A surface crowded with carboxylates is costly to cover, because each acidic group gives up water and needs a charge or a hydrogen bond in return. The site considered here, on a DUF6406 domain-containing protein from Saprospira, mixes such groups with nonpolar side chains across strands and loops. The binder is an antibody Fv, numbered sequentially along each chain. All structures and effects on binding are computed estimates, and none has been tested by experiment.

Target sequence: MTKEYIIEQGVPAPLGSATVSAATVNAEMAVLLYFQEEQEFELEVGDEFEIQGKKYQLKSLHPDGKSRKFPYLVLIEVGQE

Starting heavy and light chains: VH: QVQLTESGPGLVAPSQSLSITCTVSGFSLTSASVHWVRQPPGKGLEWLVVIRTKGGTTYNSALKSRLSISKDNSKSQVFLKMNSLQTDDTAMYYCARLGVKNYWGQGTTLTVSS VL: DIELTQSPATLSVTPGDSVSLSCRASQSIYKVLHWYQQKSHESPRLLIKYSSELASGIPSRFSGSGSGTDFTLSINSVETEDFGMYFCQQTRSARYTFGGGTKLEIK

Predicted starting complex, target first:
């Protein structure tokens, strides 16, 4: 089972020891902010990126928020083991 | 030192096609999306199109049939083409990064006139 | 597409006045709304991102608020360099849109 990370737009969340937030979430892409390094990642579904030596992938985009209050995205950690 | 610079023909006759080039420096086209935005004289901003890091595109729905965007990552160039020009396509055309890091070119003027 | 309606079209004020500019979206965009300033013969400049976050280098007399469909840009004590055009922009949709703009001019 791959751990999933739900990042809500405008809500800072931990990603390991990093703090991230989803700055933009739309049907085709997201912008993820990494606060400690003042870095942003423009991501499409399936894109991989690295924070603090760990690799993550954008799994899905949820611009409608569904039953949540805010748009959100889902990340998975990849390259484990 | 991020810079975007537009270059285009200046004056074009109606019914012809536009080609404008955005040349970027200070970043790679594989690390940021580039947008085109236009502004008719004395009027507001109109978003046209984006080309993303991996080549995906999204177009303004009203102009989709006349627009195309492409890029050459190795030349640091983004290309906008627009067909079937009319006089109301007269505008300043900008290329821009519209993310958290926000950068605009100085714009290039297109005049569509007989 | 998501339409943004800005009001008023023109604001005439004296330096030192405080003003509010409105942007209304045709459907909820949560807080995914940004504000730009454009002075004569210049490219637009980002002022506020995500409804209320000041962009880098922007003076604190600028502030933003709102979520959903109603958004406000406020300028506390307008200075002479603030005159120009103001545009709102949404990036909630894959097709970005701008509002029609509000002109801030000297009375």
């Amino acid at each position: 089972m791959t751990k999933e990370y739900i990042i809500e737009q405008g809500v800072p969340a931990p990603l390991g020891s990093a703090t991230v937030s989803a700055a933009t979430v739309n049907a085709e892409m997201a912008v993820l902010l990494y606060f400690q390094e003042e870095q942003e990642f423009e991501l499409e579904v399936g894109d991989e990126f690295e924070i603090q030596g760990k690799k993550y992938q954008l799994k899905s985009l949820h611009p409608d928020g569904k039953s949540r209050k805010f748009p959100y995205l889902v990340l998975i950690e990849v390259g484990q083991e | 030192q991020v810079q975007l610079t537009e270059s285009g023909p200046g004056l074009v006759a109606p019914s012809q096609s536009l080609s404008i080039t955005c040349t970027v420096s200070g970043f790679s086209l594989t690390s940021a999306s580039v947008h085109w935005v236009r502004q008719p004289p004395g009027k507001g901003l109109e978003w046209l199109v984006v080309i993303r890091t991996k080549g995906g595109t999204t177009y303004n729905s009203a102009l989709k049939s006349r627009l195309s965007i492409s890029k050459d990552n190795s030349k640091s160039q983004v290309f906008l083409k627009m067909n079937s020009l009319q006089t109301d396509d007269t505008a300043m055309y900008y290329c821009a990064r519209l993310g958290v890091k926000n950068y605009w070119g100085q714009g290039t003027t297109l005049t569509v006139s007989s | 597409d998501i339409e943004l309606t800005q009001s008023p079209a023109t604001l005439s004020v004296t330096p030192g006045d405080s003003v509010s500019l409105s942007c209304r979206a045709s459907q909820s965009i949560y807080k995914v709304l940004h504000w730009y300033q454009q002075k004569s013969h210049e490219s637009p400049r980002l002022l506020i991102k995500y409804s209320s976050e000041l962009a880098s280098g922007i003076p604190s007399r600028f502030s933003g608020s709102g979520s959903g469909t109603d958004f406000t840009l406020s300028i506390n004590s307008v200075e002479t360099e603030d005159f120009g055009m103001y545009f709102c922009q949404q990036t909630r949709s894959a097709r970005y849109t701008f509002g029609g703009g509000t002109k801030l001019e000297i009375k």

Round 1 makes the mutation heavy-chain K54→R in CDR-H2. The starting design has no reliably modeled pose, so the lysine has no known contacts. The variant ranks higher and becomes the running best. R54 lies against target D47 and forms a salt bridge with it. Both residues are cationic, but arginine's longer reach and broad guanidinium group may make this pairing easier to establish.

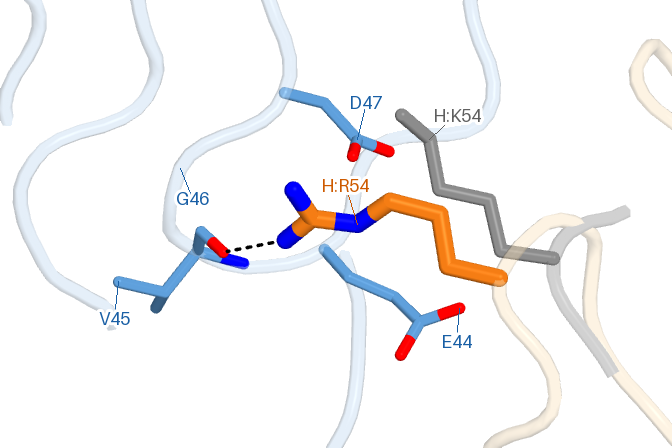
Heavy-chain K54→R near target E44, V45, G46 and D47, with the old side chain gray, the new one orange and target residues blue. In every panel, a dashed line is a polar contact in that particular model; some don't hold up in repeat predictions, and the text doesn't count them.

Round 2 combines heavy-chain R52→L and R54→F in CDR-H2 with V100→K in CDR-H3. R52 forms salt bridges with target E28 and E44 and leans on M29, R54 pairs with D47, and V100 rests on E40, hydrogen-bonding to it through its own backbone. The design ranks far lower, and no dependable pose remains. Putting hydrocarbon side chains against acidic ones is the likely cause, though the lysine's part cannot be separated.

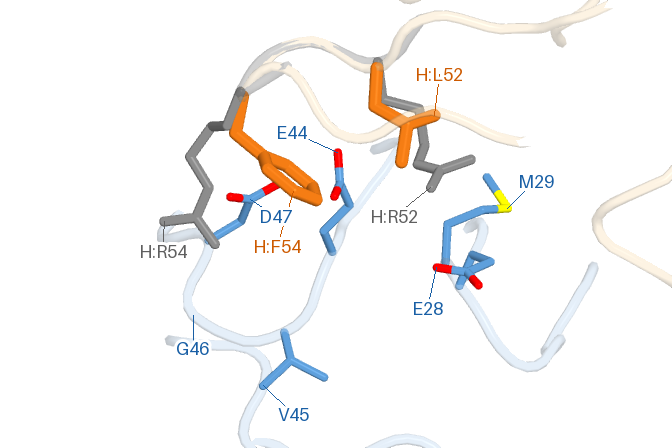
Heavy-chain R52→L and R54→F overlaid on the earlier pose, with target E28, M29, E44 and D47.

In round 3, heavy-chain R54→L comes with light-chain T91→S and S93→N in CDR-L3. R54 is the partner of target D47, while T91 grazes T24 and N26, and S93 grazes N26. This combination ranks much lower, with an uncertain placement on the target. Leucine cannot form the salt bridge, which probably matters more than changes at marginal contacts.

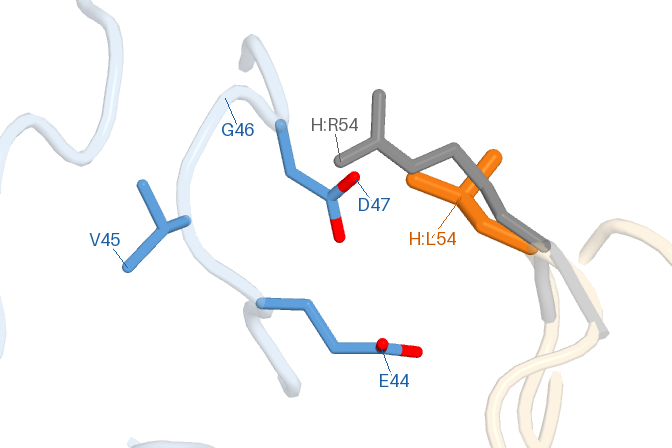
Heavy-chain R54→L overlaid on the earlier pose, near target E44 and D47.

Round 4 tests heavy-chain T53→A, at a CDR-H2 residue that only brushes target E44 and D47. The ranking is essentially unchanged, and the mutation is not kept. Alanine still skims E44, and heavy-chain T58 settles against target E28. The threonine's hydroxyl and methyl groups appear to contribute little.

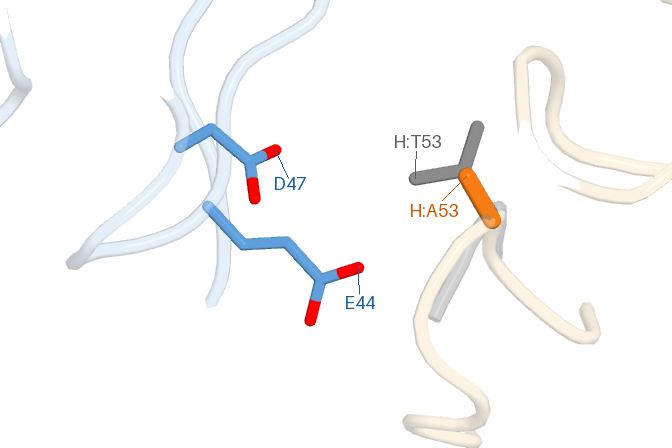
Heavy-chain T53→A beside target E44 and D47.

Round 5 brings together heavy-chain T58→H and light-chain Y30→E, T91→L and R92→F. Y30, in CDR-L1, lies on target F70 and P71, and R92 hydrogen-bonds to the backbone of target V25 and P63. T58 makes slight contact with target E28, as T91 does with T24 and N26. The result ranks far lower and cannot be placed with confidence. Glutamate is a poor match for a nonpolar patch, and phenylalanine's side chain cannot donate hydrogen bonds, so either could be responsible.

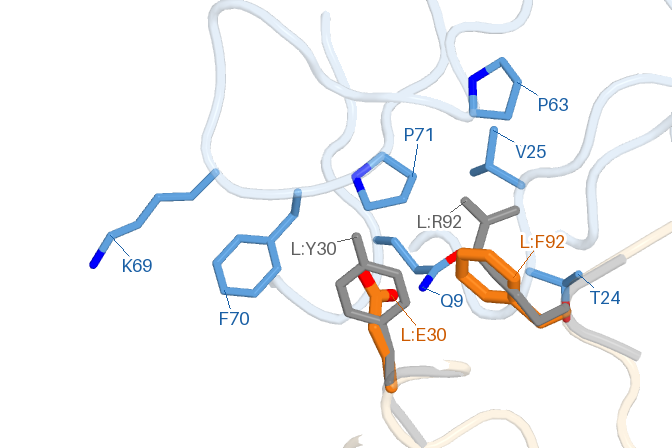
Light-chain Y30→E and R92→F overlaid on the earlier pose, with target V25, P63, F70 and P71.

Round 6 changes only heavy-chain R54→Y, at the salt bridge to target D47. It ranks far lower, and the model no longer settles on a pose. Since this mutation stands alone, it shows that a large side chain with a hydroxyl is not enough here. The missing positive charge is the likeliest explanation.

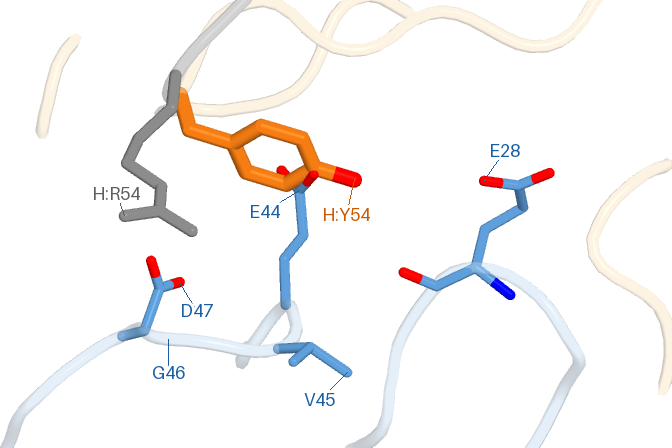
Heavy-chain R54→Y overlaid on the earlier pose, near target E28, E44 and D47.

Round 7 joins heavy-chain R54→S to light-chain Y30→N, Y50→F and S93→R. In the running best, these residues respectively pair with target D47, cover F70 and P71, rest on A23 from CDR-L2, and brush N26. The variant falls far lower in rank, without a trustworthy pose. Another neutral residue at heavy-chain 54 could account for this, so little can be concluded about the light-chain mutations.

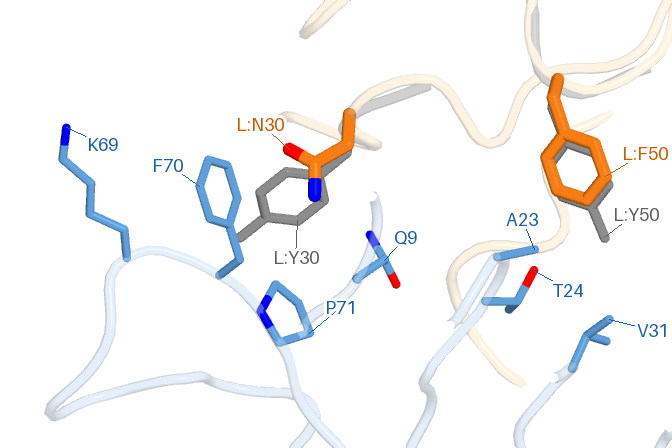
Light-chain Y30→N and Y50→F overlaid on the earlier pose, with target A23, F70 and P71.

Round 8 introduces heavy-chain G56→T in CDR-H2 and light-chain R92→Q and A94→S in CDR-L3. G56 hardly reaches target E44, R92 bonds to the backbone of V25 and P63, and A94 sits against E28. The design ranks far higher, and all three mutations enter the running best.

T56 now hydrogen-bonds to target E44, while S94 keeps the contact with E28 and adds a hydrogen bond. Q92 retains the bond to the V25 backbone and reaches target Q9. Heavy-chain R52 loses its salt bridge to E44 but keeps the one to E28. Small hydroxyl groups plausibly suit these acids because they satisfy a carboxylate with little added bulk, although no single mutation can be credited.

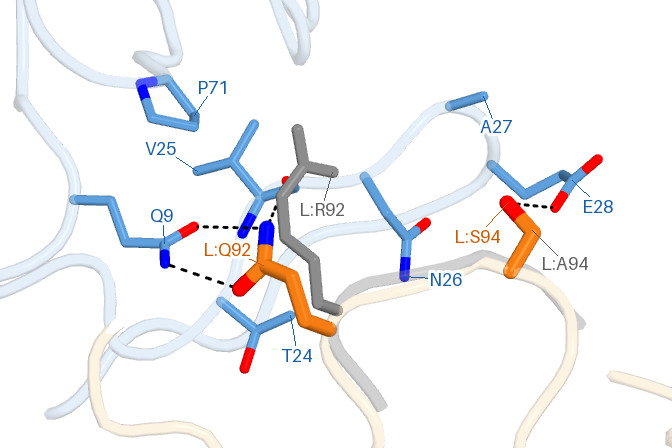
Light-chain R92→Q and A94→S with target Q9, V25, N26 and E28.

Round 9 tries heavy-chain G99→R in CDR-H3, where the glycine just skims target E40. It ranks about level with the running best and is set aside. The arginine lies across target M29 and V31 and forms a salt bridge with E42, while light-chain V32 loses its contact with target T24. That loss, or the cost of immobilizing and desolvating arginine, may cancel the gain.

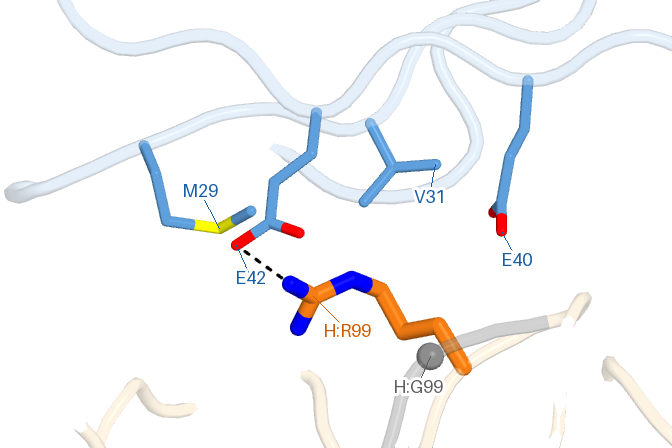
Heavy-chain G99→R among target M29, V31, E40 and E42.

Round 10 makes the reversion heavy-chain R54→K. By now the arginine touches target E44 and G46 and hydrogen-bonds to the backbone of V45 and G46, besides pairing with D47. The rank hardly moves, and arginine stays. Lysine keeps only the D47 salt bridge. Arginine's advantage in round 1 therefore seems to depend on context: with the round 8 mutations present, either positive residue serves.

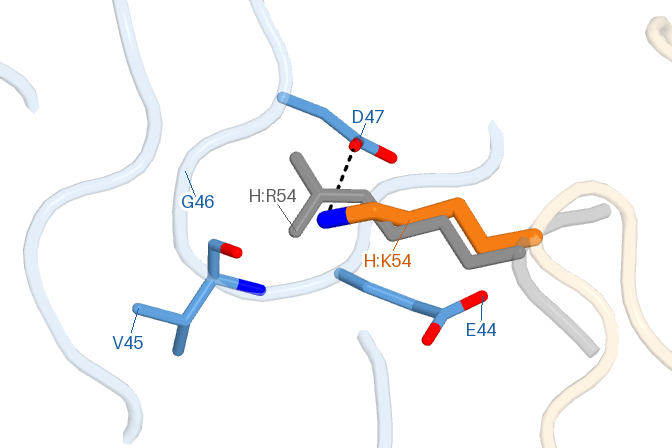
Heavy-chain R54→K beside target E44, V45, G46 and D47.

Round 11 combines heavy-chain S33→R in CDR-H1 with light-chain Y30→F, Y50→Q and S93→G. S33 hydrogen-bonds to target E42, Y30 covers F70 and P71, Y50 rests on A23, and S93 brushes N26. Together they rank lower.

R33 forms salt bridges with target E40 and E42, F30 preserves the ring contacts, Q50 bonds to the A23 backbone, and G93 stays marginal. Heavy-chain V100 gains contact with target L33. However, heavy-chain R52 slips off target E44, R54 loses its bond to the V45 backbone, and light-chain V32 leaves target T24. These scattered losses suggest a shift in fit that outweighs the new salt bridges.

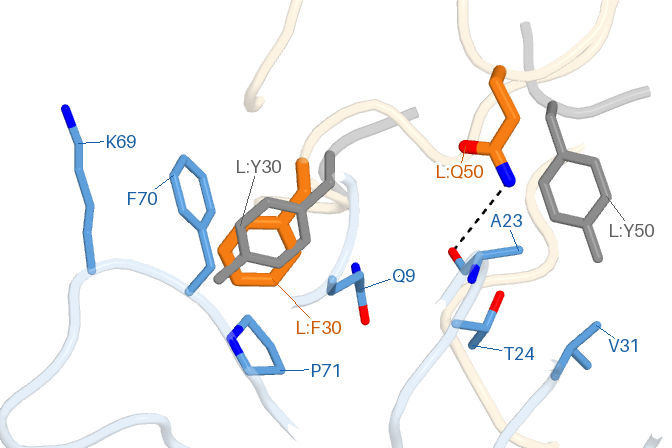
Light-chain Y30→F and Y50→Q with target A23, F70 and P71.

Round 12 makes heavy-chain T53→K and V100→Y with light-chain Y50→V and Q92→D. T53 grazes target E44, V100 holds E40, Y50 lies on A23, and Q92 bonds to Q9 and the V25 backbone. The variant ranks far lower.

K53 pairs with target D47 and bonds to the E42 backbone, Y100 adds contact with L33, and V50 still meets A23. Heavy-chain S33 and K101 also gain backbone hydrogen bonds, to target E42 and E40. But D92 loses the glutamine's hydrogen bonds, and heavy-chain T56 loses its bond to target E44. Aspartate is a plausible culprit, being shorter, unable to donate from its side chain, and negative against an acidic target.

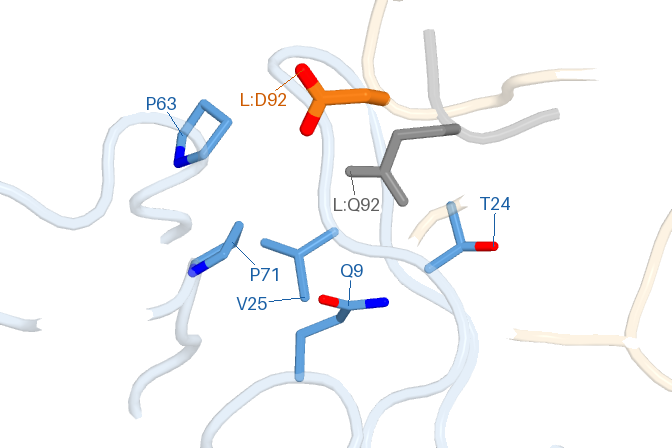
Light-chain Q92→D near target Q9, V25, P63 and P71.

Round 13 tests light-chain Y30→G alone, at the residue covering target F70 and P71. The design ranks lower. Glycine makes no lasting contact with the target. The ring probably helps by burying nonpolar surface, as aromatic groups fit well against both phenylalanine and proline.

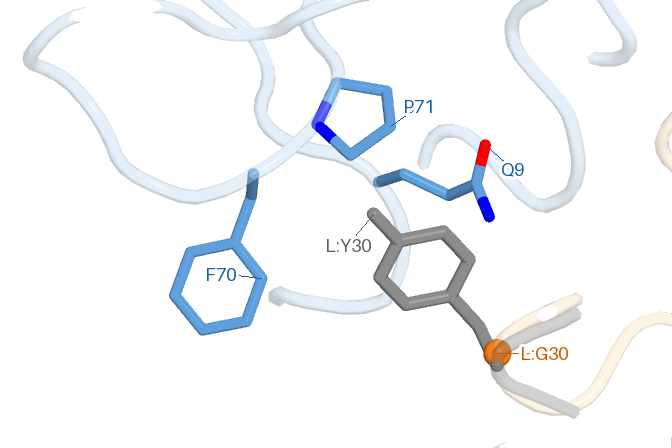
Light-chain Y30→G near target Q9, F70 and P71.

Round 14 combines heavy-chain S33→K, R52→K and K101→N with light-chain Y50→F. S33 bonds to target E42, R52 pairs with E28 and touches E44, K101 in CDR-H3 grazes E40, and Y50 rests on A23. The rank drops far lower, and the pose becomes unreliable. Lysine may crowd the serine's place or fail to reproduce the arginine's geometry, but the cause is unresolved.

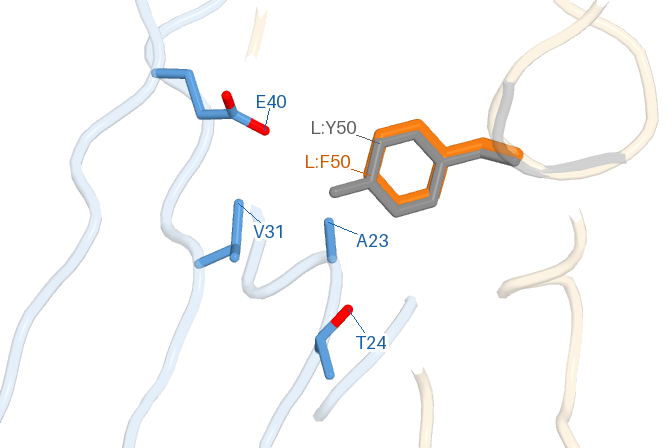
Light-chain Y50→F overlaid on the earlier pose, near target A23, T24, V31 and E40.

Round 15 makes heavy-chain A32→S and V100→Q with light-chain Y30→G and T91→S. A32, in CDR-H1, has no stable target contact, V100 holds E40, Y30 covers F70 and P71, and T91 skims T24 and N26. This set ranks lower. Q100 keeps the backbone bond to target E40 and reaches L33, S32 brushes E42, and S91 remains peripheral. G30 again leaves its patch uncovered, which may be explanation enough.

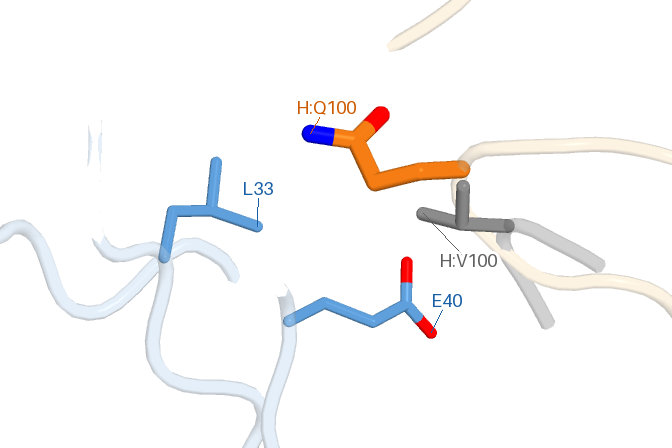
Heavy-chain V100→Q beside target L33 and E40.

Round 16 takes heavy-chain S33→T and V100→I with light-chain Y30→G and S93→G. The original residues respectively bond to target E42, hold E40, cover F70 and P71, and graze N26. Again the design ranks lower. T33 keeps the hydrogen bond to target E42 and adds one from its backbone, I100 extends to L33 while holding E40, and G93 still grazes N26. These gains apparently do not repay the loss of the light-chain Y30 ring.

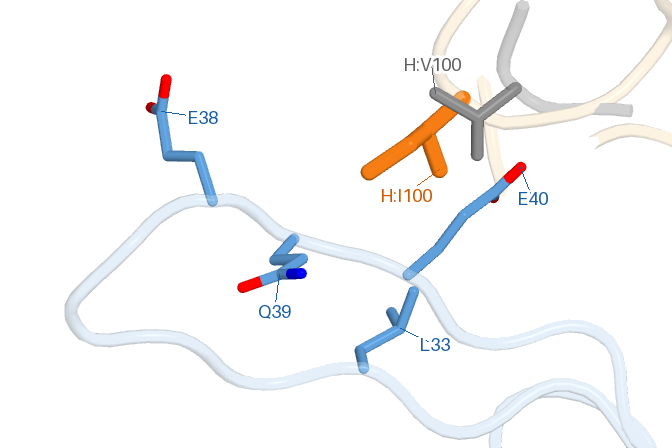
Heavy-chain V100→I with target L33, E38, Q39 and E40.

Round 17 tests light-chain S51→A, at a CDR-L2 position with no persistent target contact. The two designs rank about equally, so serine is retained. Alanine makes no steady contact either, as expected for a small change away from the interface.

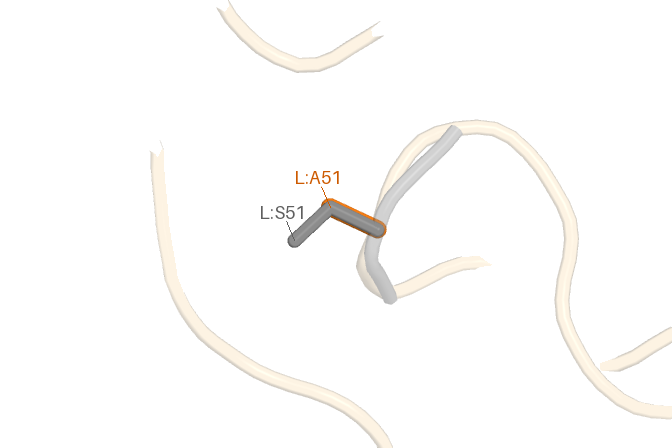
Light-chain S51→A, with no target residue near enough to be drawn.

Round 18 combines heavy-chain T53→A and T58→A in CDR-H2 with light-chain T91→S and Y96→F in CDR-L3. T53 brushes target E44, T58 brushes E28, T91 skims T24 and N26, and Y96 has no steady contact. The variant ranks higher and becomes the running best. A58 and S91 keep their slight contacts, A53 and F96 have none that persist, and heavy-chain R52 no longer lies against target E44. The contacts do not explain the gain, though the trimmed side chains might let the loops settle better.

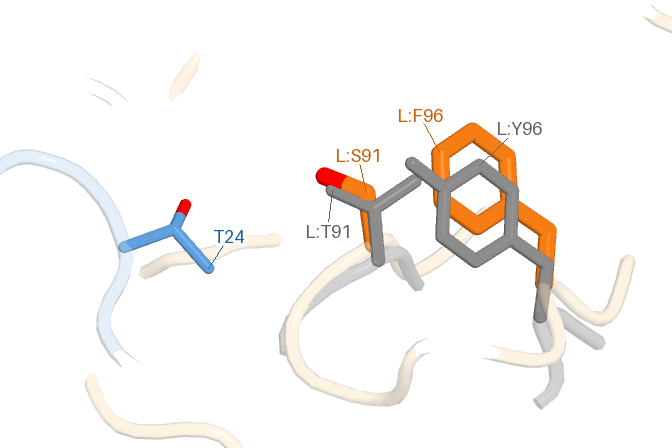
Light-chain T91→S and Y96→F near target T24.

The round 18 design is the overall best. It ranks far higher than the start and has a confidently predicted interface. It carries heavy-chain T53→A, K54→R, G56→T and T58→A, and light-chain T91→S, R92→Q, A94→S and Y96→F.

Final heavy and light chains: VH: QVQLTESGPGLVAPSQSLSITCTVSGFSLTSASVHWVRQPPGKGLEWLVVIRARGTTAYNSALKSRLSISKDNSKSQVFLKMNSLQTDDTAMYYCARLGVKNYWGQGTTLTVSS VL: DIELTQSPATLSVTPGDSVSLSCRASQSIYKVLHWYQQKSHESPRLLIKYSSELASGIPSRFSGSGSGTDFTLSINSVETEDFGMYFCQQSQSSRFTFGGGTKLEIK

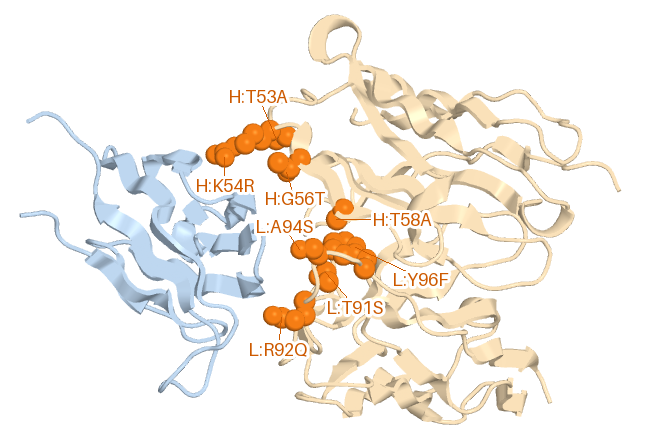
The final complex, with the target pale blue, the binder pale orange and side chains that differ from the start as orange spheres.

The predictions favor a binder that meets this target's acids with well-placed positive charges and small hydrogen-bond donors. Heavy-chain 54 needs a positive residue for target D47, with arginine the safer choice, and heavy-chain R52 pairs with target E28. Hydroxyls at heavy-chain S33 and T56 and light-chain S94 serve target E42, E44 and E28, respectively, with S94 also bonding to N26. Light-chain Q92 supplies a neutral amide for target Q9 and the V25 backbone.

Light-chain 30 is best kept aromatic over target F70 and P71, while light-chain Y50 covers target A23. Heavy-chain V100 holds target E40 through its backbone, a bond that survives several side-chain replacements, though none comes in an improved design.

The clearest things to avoid are a neutral residue at heavy-chain 54 and the loss of the ring at light-chain 30. Aspartate at light-chain 92 and replacements for heavy-chain R52 are also suspect, though seen only in combinations. Extra salt bridges from heavy-chain 33, 53 or 99 bring no predicted gain in the designs tried, and each comes with contacts lost elsewhere.